The target is a Big-1 domain-containing protein from Pseudomonadota: MAVNYAAALKTARMQAVADAIDAGSGPGTLEIATTGFASVLAILTLADPCGTVSGSVLTLDTTPAIEDSAANATGTAAVARIKDSNGNVIVNNLTVGTSATDIVLTSTSITTGQLVQVTSATFTHAT

The starting nanobody, numbered sequentially along its chain: EVQLQASGGGLVQAGGSLRLSCAASGRTSDIYKDAWFRQAPGKEREFVTAIIVSSGFASYTDSVKGRFTISRDNAKNTVYLEMNSLKPEDTAVYYCATRDRFSVRGSSDPESYDYWGQGTQVTVSS

The two are predicted to dock like this:
């Protein structure tokens, strides 16, 4: 049997995640990388506040767009992480894909210099 | 339309303490984050610390961690900076700043802050 947390507590804990991302002087960043963070492909600036918590889900604000105007490297996007404005990793091992992943891109095939833009970004408190 | 009034600066010996205050007036209901910045002569304005109004979650630049503490009295719309173990390198004009709840993308610090106080001088003598 897994431990279950109260719904309001999950909401409060996800709000603390959002606050940690936002705590620095400015916005956090989303880093998109190949498997195992072997190569960082793109670094995208988040909004500040970064998003909205509803229920147990943090949804990042994509209006205005979360994007990198010129990708750092060529590769297949597989994982992502979120850092605060001081470079501290707050959320790690986010999944990346074209659907049904934490971070959704139009395509996971990224080429150096390419515009990389997030379609949606959501992640949920553990059960 | 937020006005910020910073105060509490002065001359202090190295190792001493000061407490800065920044009182906000006007349309304060939308304030999301308060910050302190500082600017030494001939240098760029730099981030010192910030606090999220709703949660009290705070962050600090590395050079002041363990020595400075930001706090906020939400009833008075006033943010404070407790400065301990002051060093000559802390000599600067200290500015308070606020930003609203709404997202602003693409801005770098300090440009992401909407309203600024006039500053208060802190001088630390050796």
């Amino acid at each position: 049997m897994a431990v279950n947390y109260a719904a309001a507590l999950k909401t409060a804990r996800m709000q603390a995640v959002a606050d940690a991302i936002d705590a620095g002087s400015g916005p956090g960043t989303l880093e998109i990388a190949t498997t195992g963070f072997a190569s960082v492909l793109a670094i995208l600036t988040l909004a500040d506040p970064c998003g909205t918590v509803s229920g147990s889900v943090l949804t990042l604000d994509t209006t205005p767009a979360i994007e990198d105007s010129a990708a750092n490297a060529t590769g297949t996007a597989a994982v992502a992480r979120i850092k605060d404005s001081n470079g501290n990793v707050i959320v790690n091992n986010l999944t990346v894909g074209t659907s049904a992943t934490d971070i959704v891109l139009t395509s996971t095939s990224i080429t150096t210099g390419q515009l990389v833009q997030v379609t949606s970004a959501t992640f949920t408190h553990a059960t | 339309e937020v006005q910020l009034q910073a105060s509490g600066g002065g001359l202090v010996q190295a190792g001493g303490s000061l407490r800065l205050s920044c009182a906000a007036s006007g349309r304060t209901s939308d304030i999301y984050k308060d910050a302190w910045f500082r600017q030494a002569p001939g240098k760029e304005r730099e981030f010192v610390t910030a606090i999220i109004v709703s949660s009290g979650f705070a962050s600090y630049t590395d050079s002041v961690k363990g020595r400075f503490t930001i706090s906020r009295d939400n009833a008075k719309n006033t943010v404070y900076l407790e400065m301990n173990s002051l060093k000559p390198e802390d000599t600067a004009v200290y500015y308070c700043a606020t930003r609203d709840r709404f997202s602003v993308r693409g801005s770098s610090d300090p440009e992401s802050y909407d309203y600024w106080g006039q500053g208060t001088q802190v001088t630390v003598s050796s």

Every structure and outcome here is a computed prediction, and none has been tested experimentally.

## Round 1

With p.Ser59Asp and p.Arg99Thr, the nanobody ranks far lower and has no reliable pose, so the start remains the working design. Originally, Ser59 in CDR2 hydrogen-bonds to the backbone of target Ala23, and Arg99 in CDR3 to that of target Asp48. Adding an acid while removing a base probably suits this aspartate-rich site poorly.

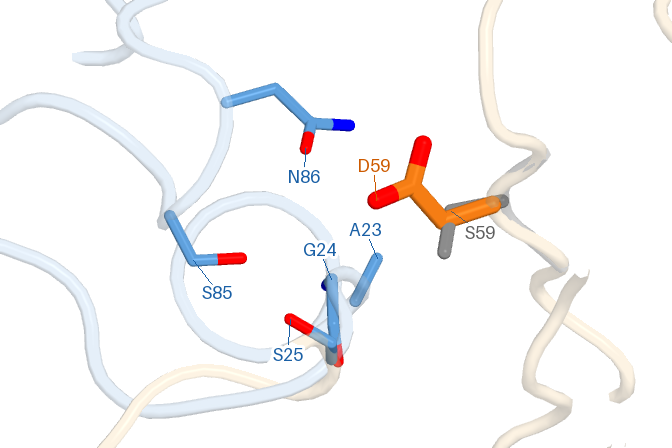
The p.Ser59Asp edit near target Ala23, Gly24 and Ser25, overlaid on the earlier pose, with the old side chain gray, the new one orange and target residues blue. Here and below, any dashes link polar atoms that lie close in one sampled model; the text counts only contacts that most of the models share.

## Round 2

The pair p.Ile31Phe (CDR1) and p.Asp114Gln (CDR3) ranks higher and enters the working design. Neither position holds a steady target contact before or after. Elsewhere, binder Arg105 gains hydrogen bonds to the backbone of target Asp61 and Pro64, so the benefit may be indirect, through loop positioning or reduced negative charge.

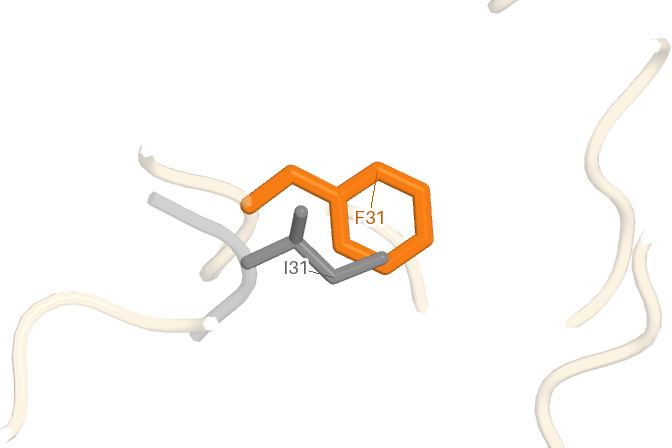
The p.Ile31Phe edit, with no target residue close enough to draw.

## Round 3

Next come p.Val104Thr and p.Tyr113Asp in CDR3, which rank higher and are both kept. Val104's backbone hydrogen bond to target Asp48 disappears, as does Tyr113's faint contact with target Ser25. Binder Tyr32 gains packing on Asp22 but loses its bond to Asp48, while binder Arg105 lets go of Ala47 and Asp61. These changes, mostly losses, do not explain the improvement.

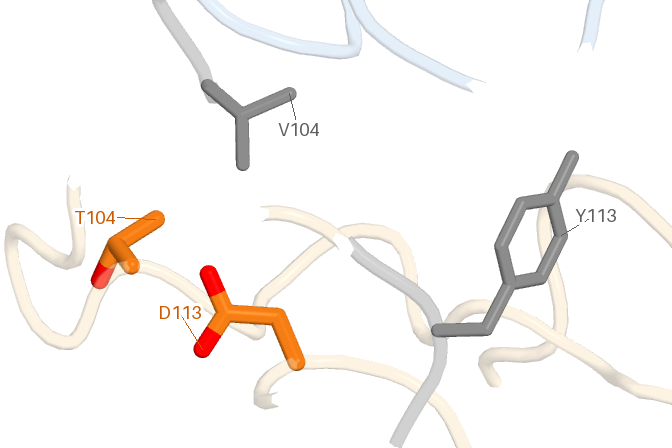
The p.Tyr113Asp and p.Val104Thr edits, with the old binder overlaid on the new pose and no target residue in range.

## Round 4

Combining p.Asp100Gly and p.Ser107His in CDR3 gives a variant that ranks lower and is dropped. Position 100 has no steady target contact either way, while His107 packs on target Pro64, which serine did not. Glycine may loosen the loop enough to outweigh that addition, but the contacts do not show it.

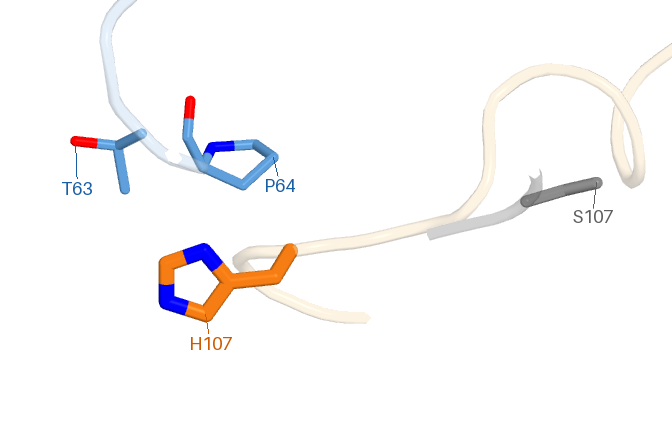
The p.Ser107His edit beside target Thr63 and Pro64, with the old binder overlaid on the new pose.

## Round 5

Two CDR2 edits, p.Ile52Leu and p.Phe57Trp, rank far lower, leaving the working design unchanged. Ile52 packs on target Asp19, Asp22 and Ala23, whereas leucine reaches only Asp19. Trp57 keeps phenylalanine's contacts with Asp19, Ala20 and Ala23 and adds Ala16, and binder Tyr32 regains its bond to Asp48. Shape may matter more than reach along this helix, with leucine's different branching or the larger ring spoiling the fit.

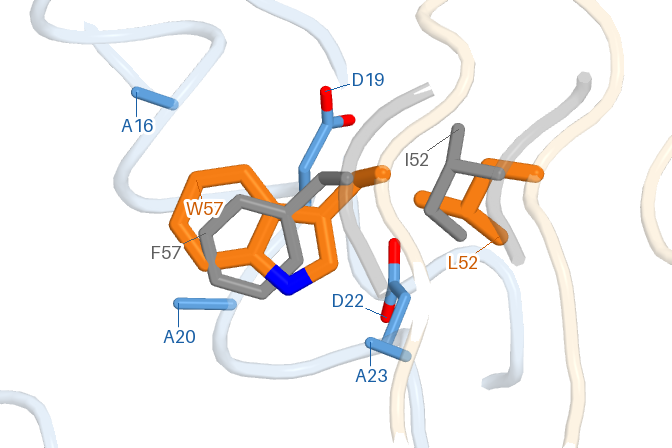
The p.Phe57Trp and p.Ile52Leu edits against target Ala16, Asp19, Ala20, Asp22 and Ala23.

## Round 6

The variant carrying p.Asp113Tyr and p.Gln114Lys ranks lower and is set aside. The restored Tyr113 grazes target Ser25, while Lys114 loses glutamine's marginal contact there. Binder Tyr32 and Arg105 gain hydrogen bonds, but binder Tyr32 and Ile52 stop packing on target Asp22, and framework Phe37 leaves Ser25. The lost packing may count for more than the new bonds.

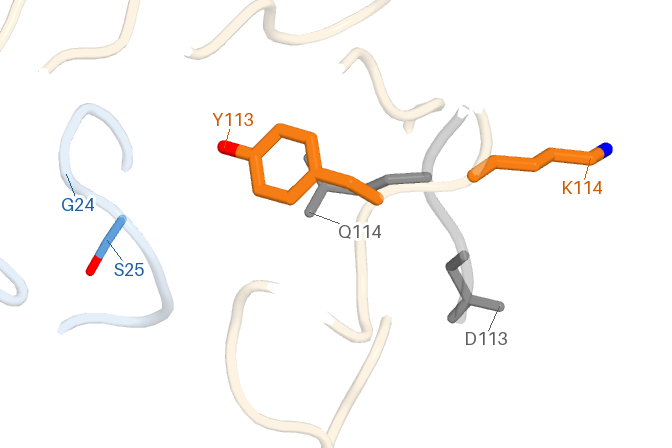
The p.Asp113Tyr and p.Gln114Lys edits near target Gly24 and Ser25, with the old binder overlaid on the new pose.

## Round 7

After p.Tyr32His and p.Ser59Ala, the nanobody ranks higher and becomes the working design. In CDR1, His32 retains tyrosine's packing on target Asp22, Asp48 and Pro49, and hydrogen-bonds to both aspartates where tyrosine bonded only to Asp22. Its two ring nitrogens plausibly suit a spot between carboxylates, though neither edit is tested alone. Ala59 still packs on target Ala23 without serine's hydrogen bond, and binder Arg99 loses its bond to the Asp48 backbone, so both bonds appear dispensable.

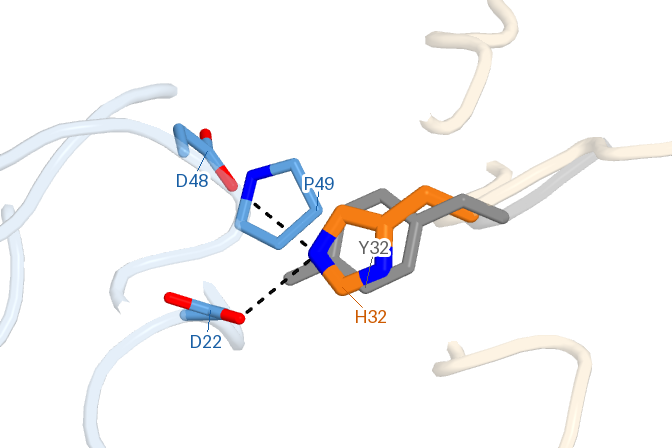
The p.Tyr32His edit among target Asp22, Asp48 and Pro49.

## Round 8

Introducing p.His32Phe and p.Arg105Glu yields a design that ranks far lower, cannot be placed confidently and is discarded. Phenylalanine lacks the polar groups with which histidine, and tyrosine before it, bonds to the target's aspartates. Arg105 packs on target Pro64 and bonds to the backbone of Pro64 and Ala65, but glutamate cannot donate to backbone carbonyls and brings negative charge. Either edit could be responsible.

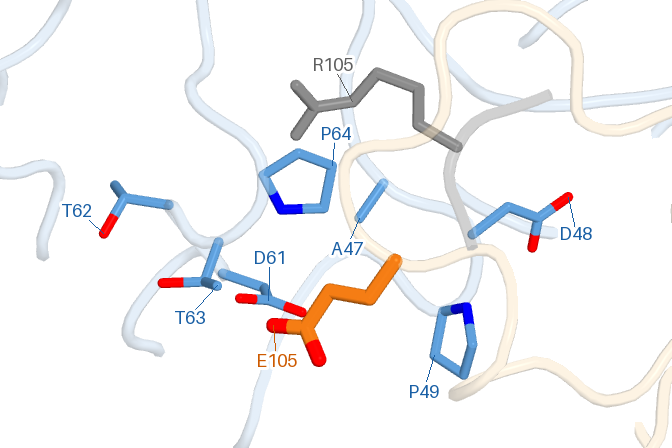
The p.Arg105Glu edit near target Asp48, Asp61 and Pro64, overlaid on the earlier pose.

## Round 9

Together, p.Lys33Arg and p.Ser55Asp rank far lower, with no dependable pose, and neither is kept. Lys33 in CDR1 forms a salt bridge with target Asp48 and bonds to the backbone of Asp22 and Gly24. Arginine preserves the charge, but its broad, flat tip may not fit there. In CDR2, Ser55 hydrogen-bonds to target Asp19, which another aspartate would likely repel.

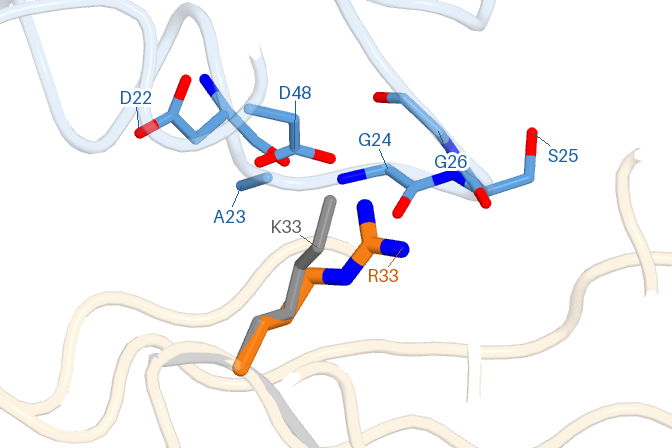
The p.Lys33Arg edit near target Asp22, Gly24 and Asp48, overlaid on the earlier pose.

## Round 10

The edits p.Phe57Lys and p.Pro110Tyr rank lower, so the working design stands. Lys57 packs on target Ala20 and Ala23 but loses Asp19, forming no salt bridge despite its charge. In CDR3, Pro110 only brushes target Pro27, whereas tyrosine packs on Gly26, Pro27 and Asp48 and hydrogen-bonds to Asp48. Binder Arg99 also regains its backbone bond. However, binder Phe37, Phe47 and Ala59 lose contact with Ser25, Asn86 and Ala23 respectively, suggesting that the CDR3 gains come at the expense of packing elsewhere.

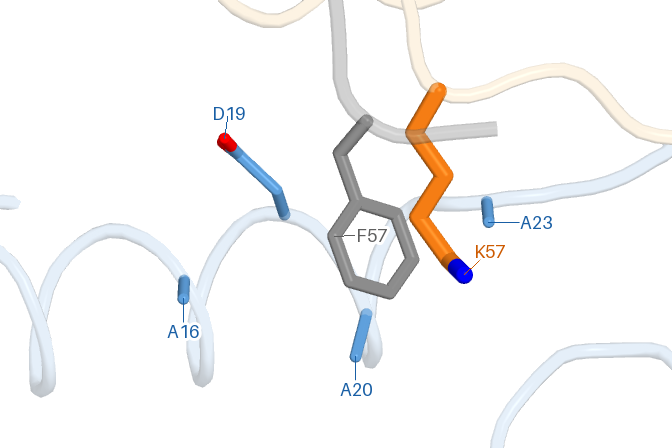
The p.Phe57Lys edit beside target Ala16, Asp19, Ala20 and Ala23.

## Round 11

A variant with p.Ile52Phe and p.Ser103Asn ranks far lower and is not carried forward. No credible pose emerges. Ser103 in CDR3 has only a glancing contact with target Asp48, while Ile52 rests on Asp19, Asp22 and Ala23. Alongside the leucine result, this hints that position 52 needs isoleucine's shape as well as its hydrophobicity, though both replacements come with a second edit.

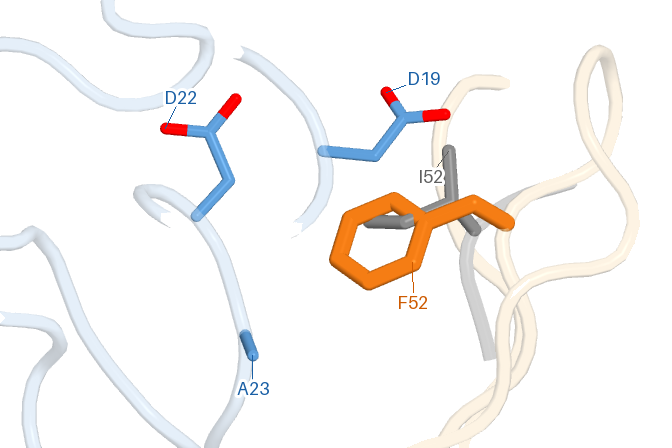
The p.Ile52Phe edit against target Asp19, Asp22 and Ala23.

## Round 12

Pairing p.His32Asn with p.Ala59Trp ranks far lower and leaves the pose uncertain, so both are dropped. Asparagine can hydrogen-bond, but lacks the ring that histidine or tyrosine lays against target Asp22, Asp48 and Pro49. Ala59 sits directly on target Ala23, where there is probably room for alanine or serine but not tryptophan.

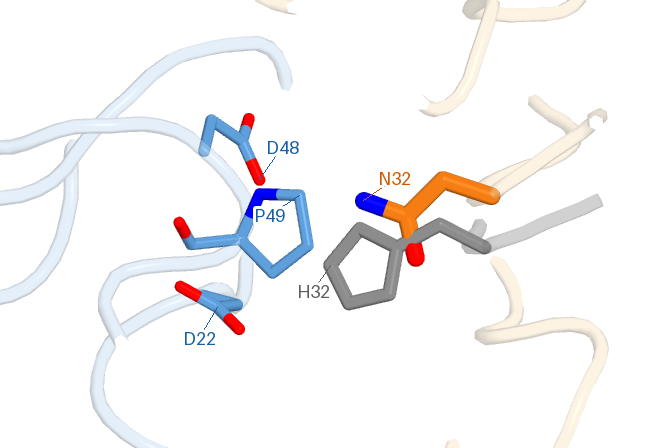
The p.His32Asn edit among target Asp22, Asp48 and Pro49.

## Round 13

With p.Ala50Leu and p.Arg105Leu, the result ranks far lower, lacks a trustworthy pose and is discarded. Ala50 in CDR2 packs on target Gly24, and leucine may crowd that close approach to the backbone. At position 105, leucine, like glutamate, cannot supply arginine's hydrogen bonds to target Pro64 and Ala65.

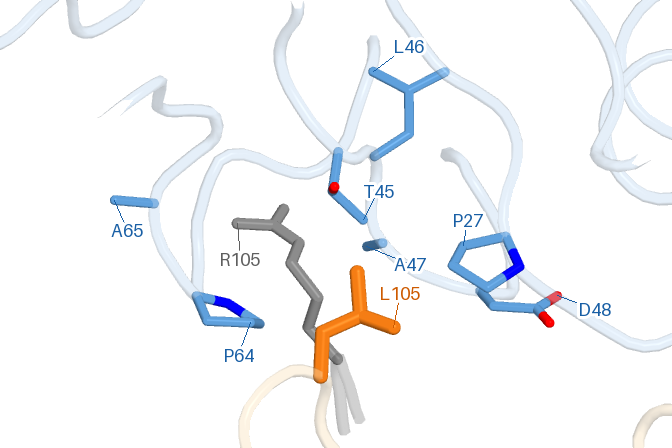
The p.Arg105Leu edit near target Ala47, Asp48, Pro64 and Ala65.

## Round 14

The combination of p.Lys33Tyr and p.Phe57Ile ranks far lower, with no settled pose, and the working design stays. Tyrosine cannot form Lys33's salt bridge to target Asp48 and, like arginine, may be too broad for the space beside Asp22 and Gly24. Isoleucine is hydrophobic but offers no flat ring to cover target Asp19, Ala20 and Ala23 as Phe57 does.

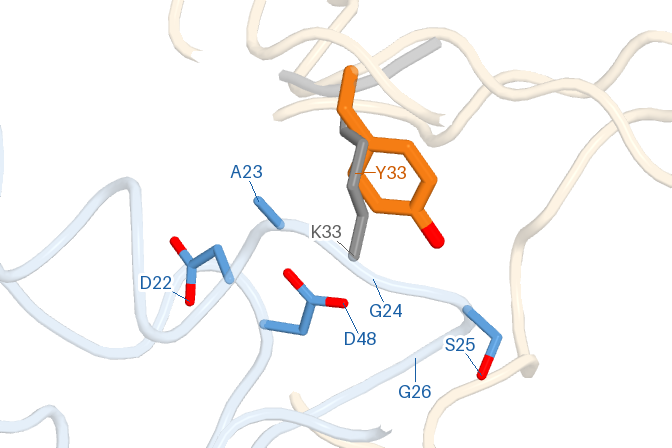
The p.Lys33Tyr edit near target Asp22, Gly24 and Asp48, overlaid on the earlier pose.

## Round 15

Making p.Ser55Val and p.Ser103Gly produces a variant that ranks far lower, has no reliable placement and is not kept. Valine, like the aspartate tried earlier, lacks the hydroxyl that Ser55 offers target Asp19. Glycine at 103 may add flexibility to CDR3 where serine skims target Asp48, so the cause could lie in either loop.

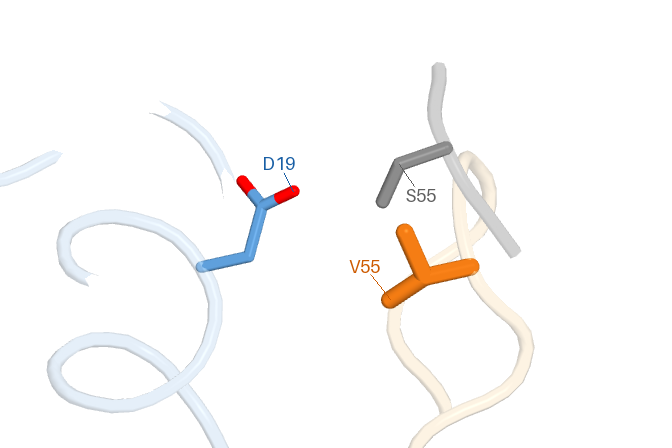
The p.Ser55Val edit beside target Asp19.

## The resulting design

The best design is the one from round 7, carrying p.Ile31Phe, p.Tyr32His, p.Ser59Ala, p.Val104Thr, p.Tyr113Asp and p.Asp114Gln. It ranks far higher than the start, and its interface is predicted with moderate confidence.

Its sequence is: EVQLQASGGGLVQAGGSLRLSCAASGRTSDFHKDAWFRQAPGKEREFVTAIIVSSGFAAYTDSVKGRFTISRDNAKNTVYLEMNSLKPEDTAVYYCATRDRFSTRGSSDPESDQYWGQGTQVTVSS

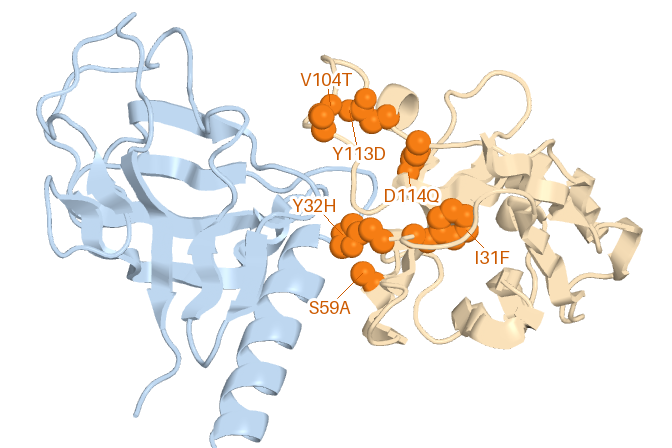
The final complex, with the target pale blue, the binder pale orange and side chains that differ from the start as orange spheres.

## What this target wants

The predictions favor hydrogen-bond donors and well-placed positive charge facing the target's aspartates and exposed backbone. On the binder, that means a polar ring, His32, between Asp22 and Asp48, with Lys33 and Arg99 forming salt bridges to Asp48. Ser55 offers a small hydroxyl to Asp19, and Arg105 reaches the backbone of Pro64 and Ala65.

They also favor close packing along the target's helix and following loop. Binder Ile52 and Phe57 cover the stretch from Asp19 to Ala23, small Ala50 and Ala59 meet Gly24 and Ala23, and framework Phe37 and Phe47 rest on Ser25.

The modelled results argue against acids at binder positions 55, 59 and 105, bulk at 50 and 59, and even conservative swaps at 33, 52 and 57. Extra contacts alone do not guarantee a higher rank. Since every round changes two residues, these preferences remain inferences from paired edits.